Client: The target is a sporulation protein from Avibacterium: MTKDSLGKFKLSNANANSKLPVVGNVTEYGDIKVNGIITVSKAKYPETATHINDAINKGHPNILTIDRKGAAKRRREALSNIPAKKGFDRDEYPPAMFAEGGKNSSIRYISPSDNRGAGSCIGIQCRKFNDGDKIKIEIRE

The starting antibody Fv is: VH: EVQLVESGGGLVQPGGSLRLSCAASGFTFNDESYHWVRQAPGKGLEWVARIFYFNFKTRYADSVKGRFTISADTSKNTAYLQMNSLRAEDTAVYYCSRDDDILGPGLAVWGQGTLVTVSS VL: DIQMTQSPSSLSASVGDRVTITCRASQDIFFNLAWYQQKPGKAPKLLIYSASRLYSGVPSRFSGSRSGTDFTLTISSLQPEDFATYYCQQSSSLLLTFGQGTKVEIK

Computed backbone of the complex, before any changes:
């Protein structure tokens, strides 16, 4: 079996000097094209990074569709049957701002500082994308 | 209160088959995995197999691949281990365990085990 | 496969001693490490999950820590009921791996 997978490629429009990587930043992962990549630092947010890695290994997607419109409902569905625990936040993967989140998200108790820091980091990175855009989430150092 | 009860252990000849059951009670969370962990007499713990409730994916230790099959019936809150082509080295106490993934990695709940003896 | 190297394989200590058991993972496992206590004839009991989180009902003299791929279980003041075998276990891959165990004997 060839292992080379598919160091796949952006669509072929090259914007070498663009200050805003828009259409040219679509990258293929398998058969799915993405509008960008966002990252979560393992060093800064180790509990969130661990949860993301575990969830992806269990079969949750790592290519996510932005859908802010549905976020409030998905958050309610994801957490409706999960009790709060003193000293912890209930981290969701995929997060509720993505269409793949919600009722079937993986939930994990993690420290509030890790969860809220990582959530802010993800949110900031997603500001440049519109609803319907697809992003790949990756763990970095 | 969460409990796991194993059943189905016993004496079996080499090459034989046996099916273990693990009945669970008290669980309400969706992200659980069932695991089987065995311990040969006087030896350490050896993980055998898991099944995820999320997508029913299964994983096996190399020592049992192709011979053992884990499955689950969510309507009965029960997992099973079908053991075929049994060998003397499969002799062990077999524990069923469940993780509670919301807490994080860790096998939080264990049954008391069921003994499987493979001997002529 | 991820291998877990647990040490020591056994130790003897007196009541009141501080006991330290270590595990090293063969690759990065993030925080996906648990510690278990097993007494003869009994199923294992979870002590520590997520490398450092104390499981409910476990005495506070038990603690866990992580430094890179090195993990430590500490018993701050050994009690007679802590005579047992201790196992670490990784769950970072979909396959789980136990360390070989550490038998703690009370002098």
């Amino acid at each position: 079996m060839t292992k080379d997978s598919l160091g796949k490629f952006k669509l072929s429009n090259a914007n070498a000097n663009s200050k805003l990587p828009v259409v040219g930043n679509v990258t293929e992962y398998g058969d799915i094209k993405v509008n960008g990549i966002i990252t979560v630092s393992k060093a800064k947010y180790p509990e969130t990074a661990t949860h993301i890695n575990d969830a992806i290994n269990k079969g949750h997607p790592n290519i996510l569709t932005i859908d802010r419109k549905g976020a409030a409902k998905r958050r309610r569905e994801a957490l409706s049957n999960i009790p709060a625990k003193k000293g912890f936040d209930r981290d969701e993967y995929p997060p509720a701002m993505f269409a793949e989140g919600g009722k079937n998200s993986s939930i994990r108790y993690i420290s509030p500082s890790d969860n809220r820091g990582a959530g802010s980091c993800i949110g900031i990175q997603c500001r440049k994308f519109n609803d319907g855009d697809k992003i790949k989430i990756e763990i970095r150092e | 209160e969460v409990q796991l009860v194993e059943s189905g252990g016993g004496l079996v000849q080499p090459g034989g088959s046996l099916r273990l059951s693990c009945a669970a009670s008290g669980f309400t969370f969706n992200d659980e995995s069932y695991h089987w962990v065995r311990q040969a007499p006087g030896k350490g713990l050896e993980w055998v197999a898991r099944i995820f409730y999320f997508n029913f994916k299964t994983r096996y230790a190399d020592s049992v691949k192709g011979r053992f099959t884990i499955s689950a019936d969510t309507s009965k809150n029960t997992a099973y281990l079908q053991m075929n082509s049994l060998r003397a080295e499969d002799t062990a106490v077999y524990y069923c365990s469940r993780d509670d993934d919301i807490l994080g990695p860790g096998l939080a709940v264990w049954g008391q085990g069921t003994l499987v003896t493979v001997s002529s | 496969d991820i291998q877990m190297t647990q040490s020591p394989s056994s130790l003897s200590a007196s009541v009141g001693d501080r006991v330290t058991i270590t595990c090293r993972a063969s690759q990065d496992i993030f925080f996906n490490l648990a510690w278990y206590q097993q007494k003869p004839g009994k199923a294992p009991k979870l002590l520590i999950y997520s490398a450092s989180r104390l499981y409910s009902g476990v005495p506070s003299r038990f603690s866990g820590s992580r430094s890179g791929t090195d993990f430590t279980l500490t018993i701050s003041s050994l009690q007679p009921e802590d005579f047992a075998t201790y196992y670490c276990q990784q769950s970072s891959s979909l396959l789980l791996t136990f360390g070989q165990g550490t038998k703690v004997e009370i002098k």

Consultant: Every structure and binding effect we discuss is a computed prediction, not a measurement.

Client: Numbering each chain sequentially, is heavy Pro105 to Asp a gain or a loss for binding?

Consultant: A large predicted loss. Pro105, in CDR-H3, only grazes target Asp54 and Arg108, and the variant cannot be placed reliably. Proline's rigid ring may help shape the loop.

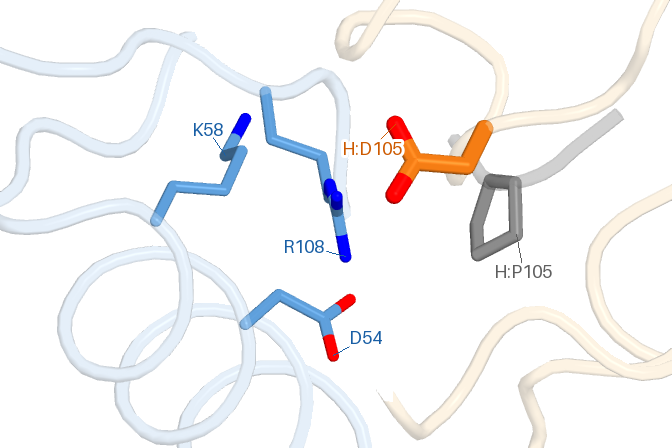
Heavy Pro105 to Asp on the earlier pose, with the old side chain gray, the new one orange, and target Asp54, Lys58 and Arg108 blue. Each close-up shows one of several predicted models, with close polar atoms joined by dashes; only those that persist from model to model count as bonds in the text.

Client: Which binds more tightly, light Arg53 to Tyr or the best design so far?

Consultant: The best design so far, by a wide predicted margin. In CDR-L2, Arg53 forms a salt bridge with target Glu47 and rests against target Phe88. Tyrosine yields no dependable pose, plausibly because it lacks the positive charge.

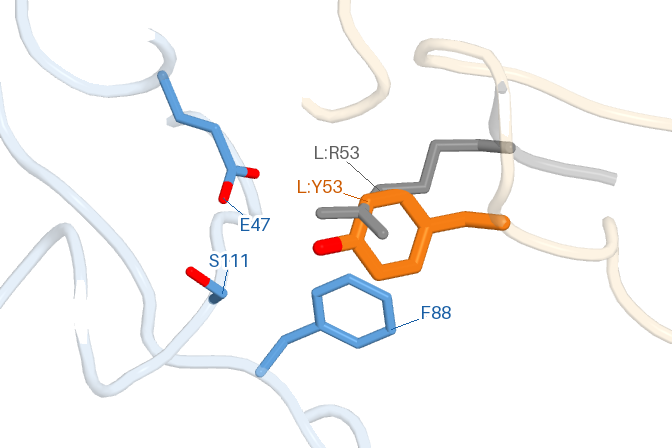
Light Arg53 to Tyr, with target Glu47, Phe88 and Ser111.

Client: Does heavy Pro105 to Leu, with light Asp28 to Glu, weaken or strengthen binding?

Consultant: It sharply weakens predicted binding and leaves the placement uncertain. The proline ring is gone again, and the CDR-L1 acid that pairs with target Lys42 is longer. Either replacement could be responsible.

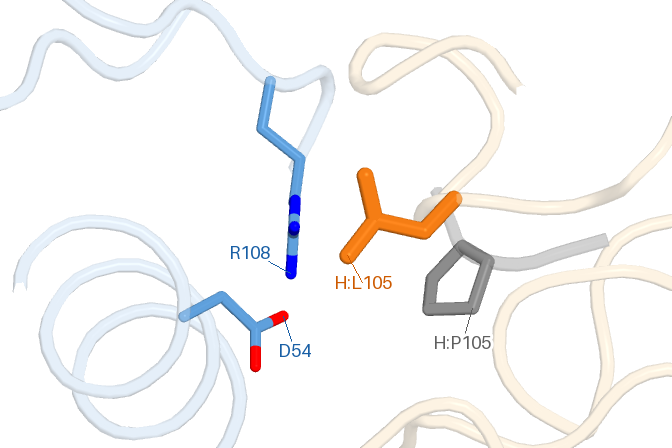
Heavy Pro105 to Leu, with target Asp54 and Arg108.

Client: Is heavy Phe29 to Arg, with heavy Asp101 to Gly, a gain or a loss?

Consultant: Seemingly a wash, as modelled. Phe29, in CDR-H1, lies against target Ile82 and Pro83, whereas arginine just brushes Ile82 and Ile107. Asp101, in CDR-H3, forms salt bridges with target Lys58 and Arg108, plus a backbone hydrogen bond to Arg108. Glycine loses all of these, so they may be worth little, unless the replacements offset each other.

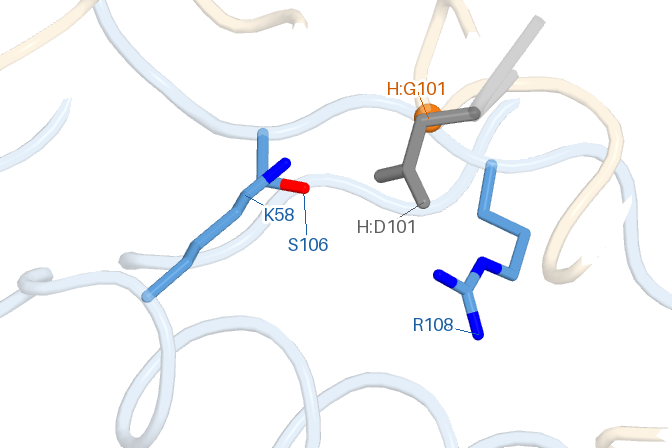
Heavy Asp101 to Gly, with target Lys58, Ser106 and Arg108.

Client: Compare heavy Phe29 to Arg alone with the best design so far: which binds more tightly?

Consultant: Neither; the predictions look equivalent. The binder shifts, and arginine keeps contact with target Ile82 while losing Pro83. An aromatic ring seems unnecessary here.

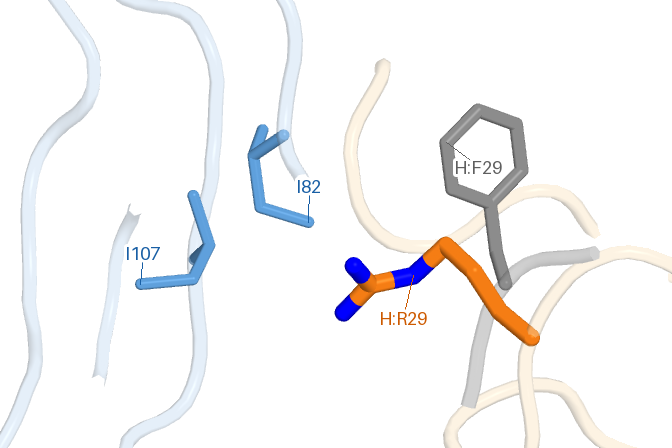
Heavy Phe29 to Arg on the new pose, with target Ile82 and Ile107.

Client: Does light Phe31 to Glu, with light Leu94 to Ile, weaken or strengthen binding?

Consultant: It greatly weakens predicted binding, and no trustworthy pose emerges. Phe31, in CDR-L1, sits against target Pro46, while Leu94, in CDR-L3, meets target Asn57 and Lys58. The cause could be a charge beside nonpolar proline, isoleucine's branching nearer the backbone, or both.

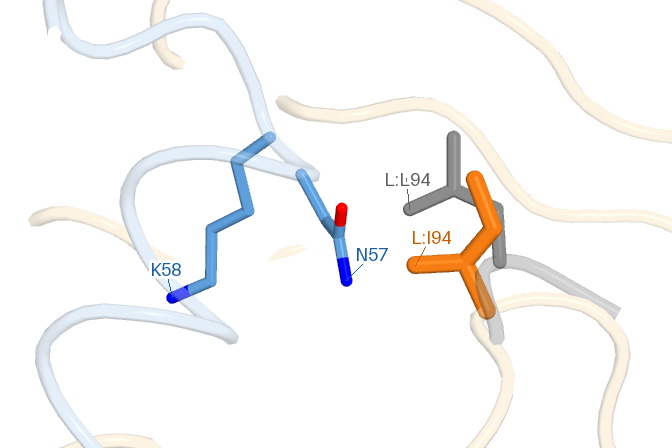
Light Leu94 to Ile, with target Asn57 and Lys58.

Client: Is heavy Asp101 to Ser, with light Ser92 to Asn, a gain or a loss?

Consultant: A predicted gain, so both replacements carry forward. In CDR-L3, Asn92 keeps the backbone hydrogen bond to target Asn57, and its longer amide side chain adds a hydrogen bond to target Asn53. Heavy Ser101 gives up the salt bridges and only skims target Ile107 and Arg108. The binder shifts, and heavy Leu103 leaves target Tyr109. The new bond may help, but neither replacement can take sole credit.

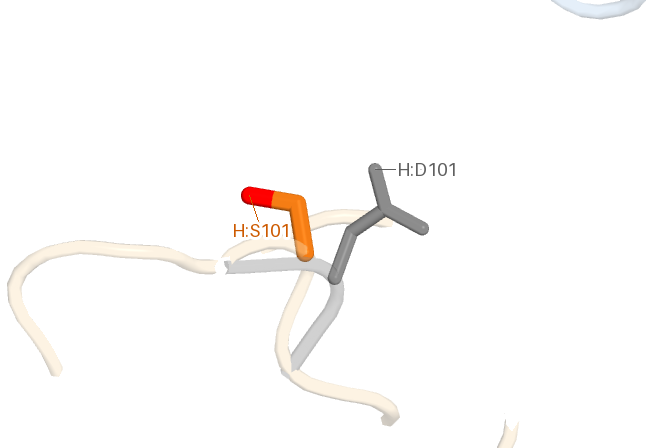
Heavy Asp101 to Ser on the new pose, with no target residue near enough to draw.

Client: Which binds more tightly, light Phe30 to Asn with light Arg53 to Leu, or the best design so far?

Consultant: The best design so far is predicted to be much tighter. Phe30, in CDR-L1, nestles among target Lys42, Ala49, Thr50, Asn53 and Ile139, a patch that small, polar asparagine probably cannot cover. Leucine also cannot form a salt bridge with target Glu47. The variant has no reliable pose, and the two effects cannot be separated.

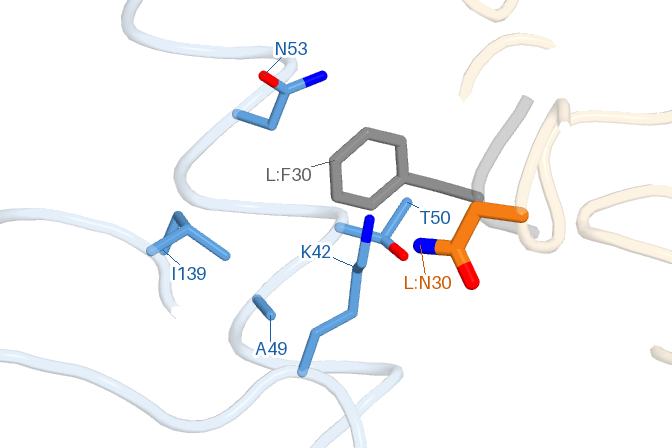
Light Phe30 to Asn, with target Lys42, Ala49, Thr50, Asn53 and Ile139.

Client: Does light Phe31 to Glu alone weaken or strengthen binding?

Consultant: It severely weakens predicted binding, with no convincing placement. Glutamate is therefore damaging by itself. Its charge probably suits target Pro46 poorly, and nearby target Glu47 may repel it.

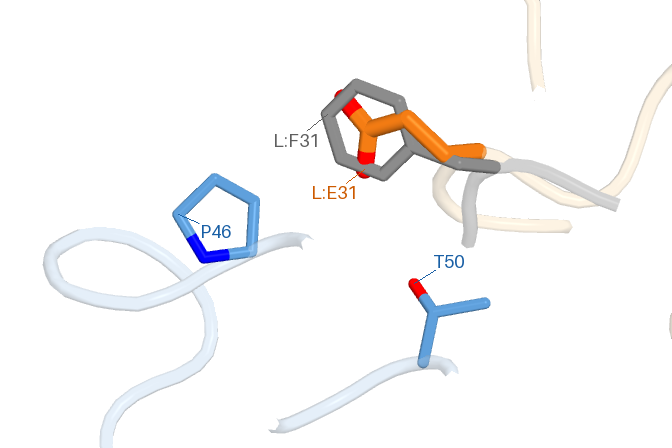
Light Phe31 to Glu on the earlier pose, with target Pro46 and Thr50.

Client: Is light Phe31 to His a gain or a loss?

Consultant: Neither, by prediction, so phenylalanine stays. In a shifted pose, histidine retains target Pro46 and adds packing and a backbone hydrogen bond with target Thr50. The cost of burying a more polar ring may cancel those additions.

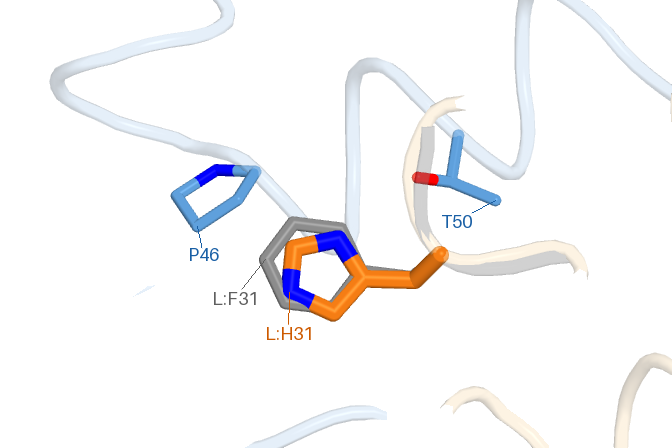
Light Phe31 to His, with target Pro46 and Thr50.

Client: Which binds more tightly, heavy Phe29 to Ala or the best design so far?

Consultant: Neither; their computed binding is similar. By now Phe29 only brushes target Lys3 and Asn81, and alanine, after a shift, grazes target Lys8. The position looks peripheral.

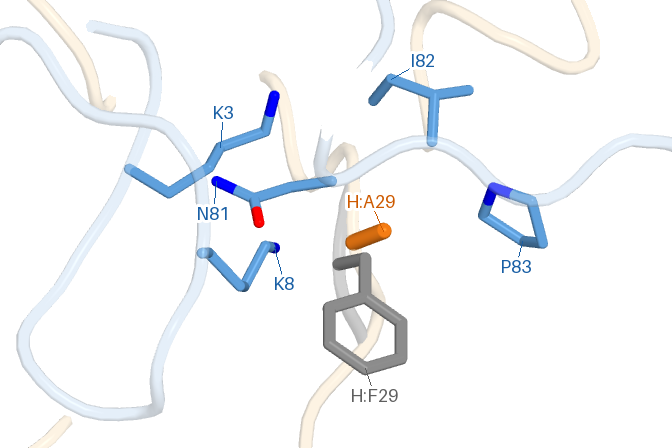
Heavy Phe29 to Ala, with target Lys3, Lys8, Asn81, Ile82 and Pro83.

Client: Does light Asn92 to Ala weaken or strengthen binding?

Consultant: It weakens predicted binding. The hydrogen bonds to target Asn53 and Asn57 vanish and the binder moves. Light Asp28 loses target Lys42, and light Phe30 loses target Ala49 and Thr50. Heavy Asp31 gains a backbone hydrogen bond to target Lys58, and heavy Phe54 meets target His60, apparently without compensating. Asn92 may help hold the light chain in place.

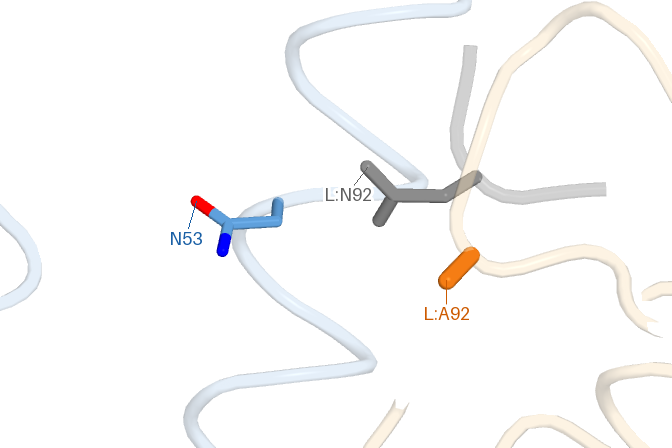
Light Asn92 to Ala, with target Asn53.

Client: Is light Phe31 to Leu a gain or a loss?

Consultant: A large predicted gain, and it carries forward. Where phenylalanine meets only target Pro46, leucine fits against Pro46, Glu47 and Thr50, with a backbone hydrogen bond to Thr50. Histidine makes that bond too without benefit, so leucine's nonpolar, branched fit against this helix is the likelier explanation.

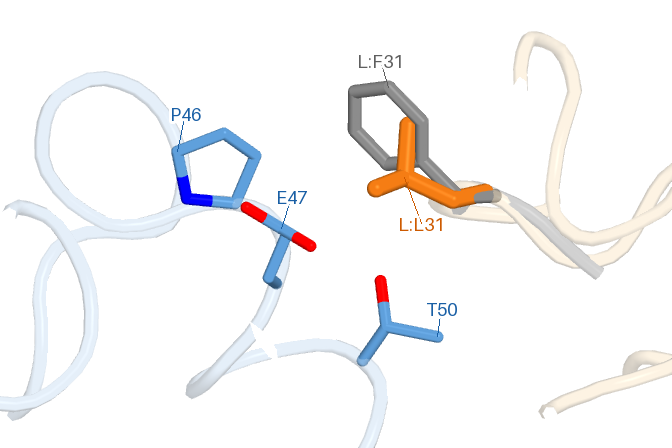
Light Phe31 to Leu, with target Pro46, Glu47 and Thr50.

Client: Which binds more tightly, heavy Ile102 to Leu or the best design so far?

Consultant: Neither, as modelled, so isoleucine stays. Despite a shift, either CDR-H3 residue lies against target Ile82, Ile107 and Tyr109 and hydrogen bonds with Tyr109, backbone to backbone. This hydrophobic patch seems to accept both shapes.

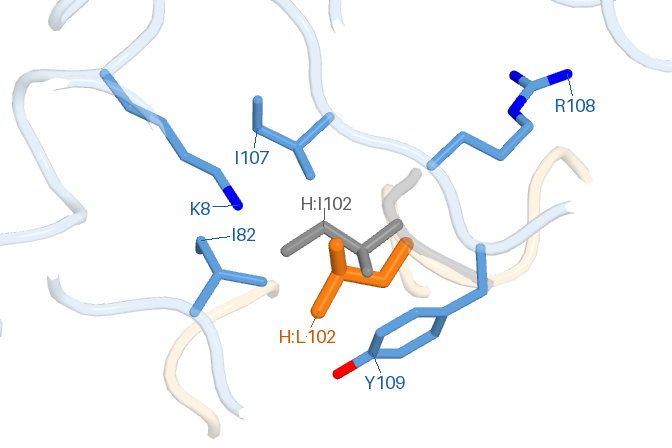
Heavy Ile102 to Leu, with target Lys8, Ile82, Ile107, Arg108 and Tyr109.

Client: Which design is best overall?

Consultant: The one combining heavy Asp101 to Ser, light Ser92 to Asn and light Phe31 to Leu. It has a confidently modelled interface and is predicted to bind far better than the start: VH: EVQLVESGGGLVQPGGSLRLSCAASGFTFNDESYHWVRQAPGKGLEWVARIFYFNFKTRYADSVKGRFTISADTSKNTAYLQMNSLRAEDTAVYYCSRDDSILGPGLAVWGQGTLVTVSS VL: DIQMTQSPSSLSASVGDRVTITCRASQDIFLNLAWYQQKPGKAPKLLIYSASRLYSGVPSRFSGSRSGTDFTLTISSLQPEDFATYYCQQSNSLLLTFGQGTKVEIK

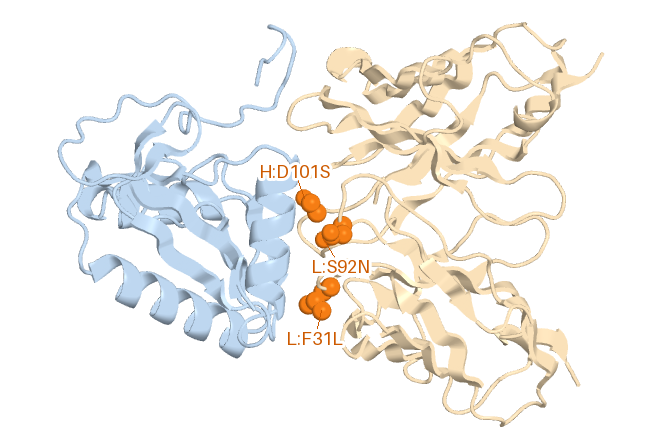
The final complex, with the target pale blue, the binder pale orange and the replaced side chains as orange spheres.

Client: What does this target want from a binder?

Consultant: The predictions favor a light chain fitted to the target's helical surface from Pro46 to Asn57. That means a large hydrophobic residue at light 30, leucine at 31, and hydrogen-bonding amides at 32 and 92, which reach target Asp54 and Asn53 respectively. Light Asp28 and Arg53 supply opposite charges for target Lys42 and Glu47.

On the heavy chain, they favor a branched hydrophobic residue at 102 against the target strand carrying Ile107 and Tyr109. Small Ser101 suffices, making a backbone hydrogen bond to target Arg108 in the final model, and position 29 is tolerant. Heavy Phe52 rests on target Lys58, though it is untested, as is light Asn32.

They argue against an acid at light 31, losing the positive charge at light 53, trimming light Asn92 to alanine, or replacing heavy Pro105. Removing light Phe30 also looks risky, although that evidence comes from a paired replacement.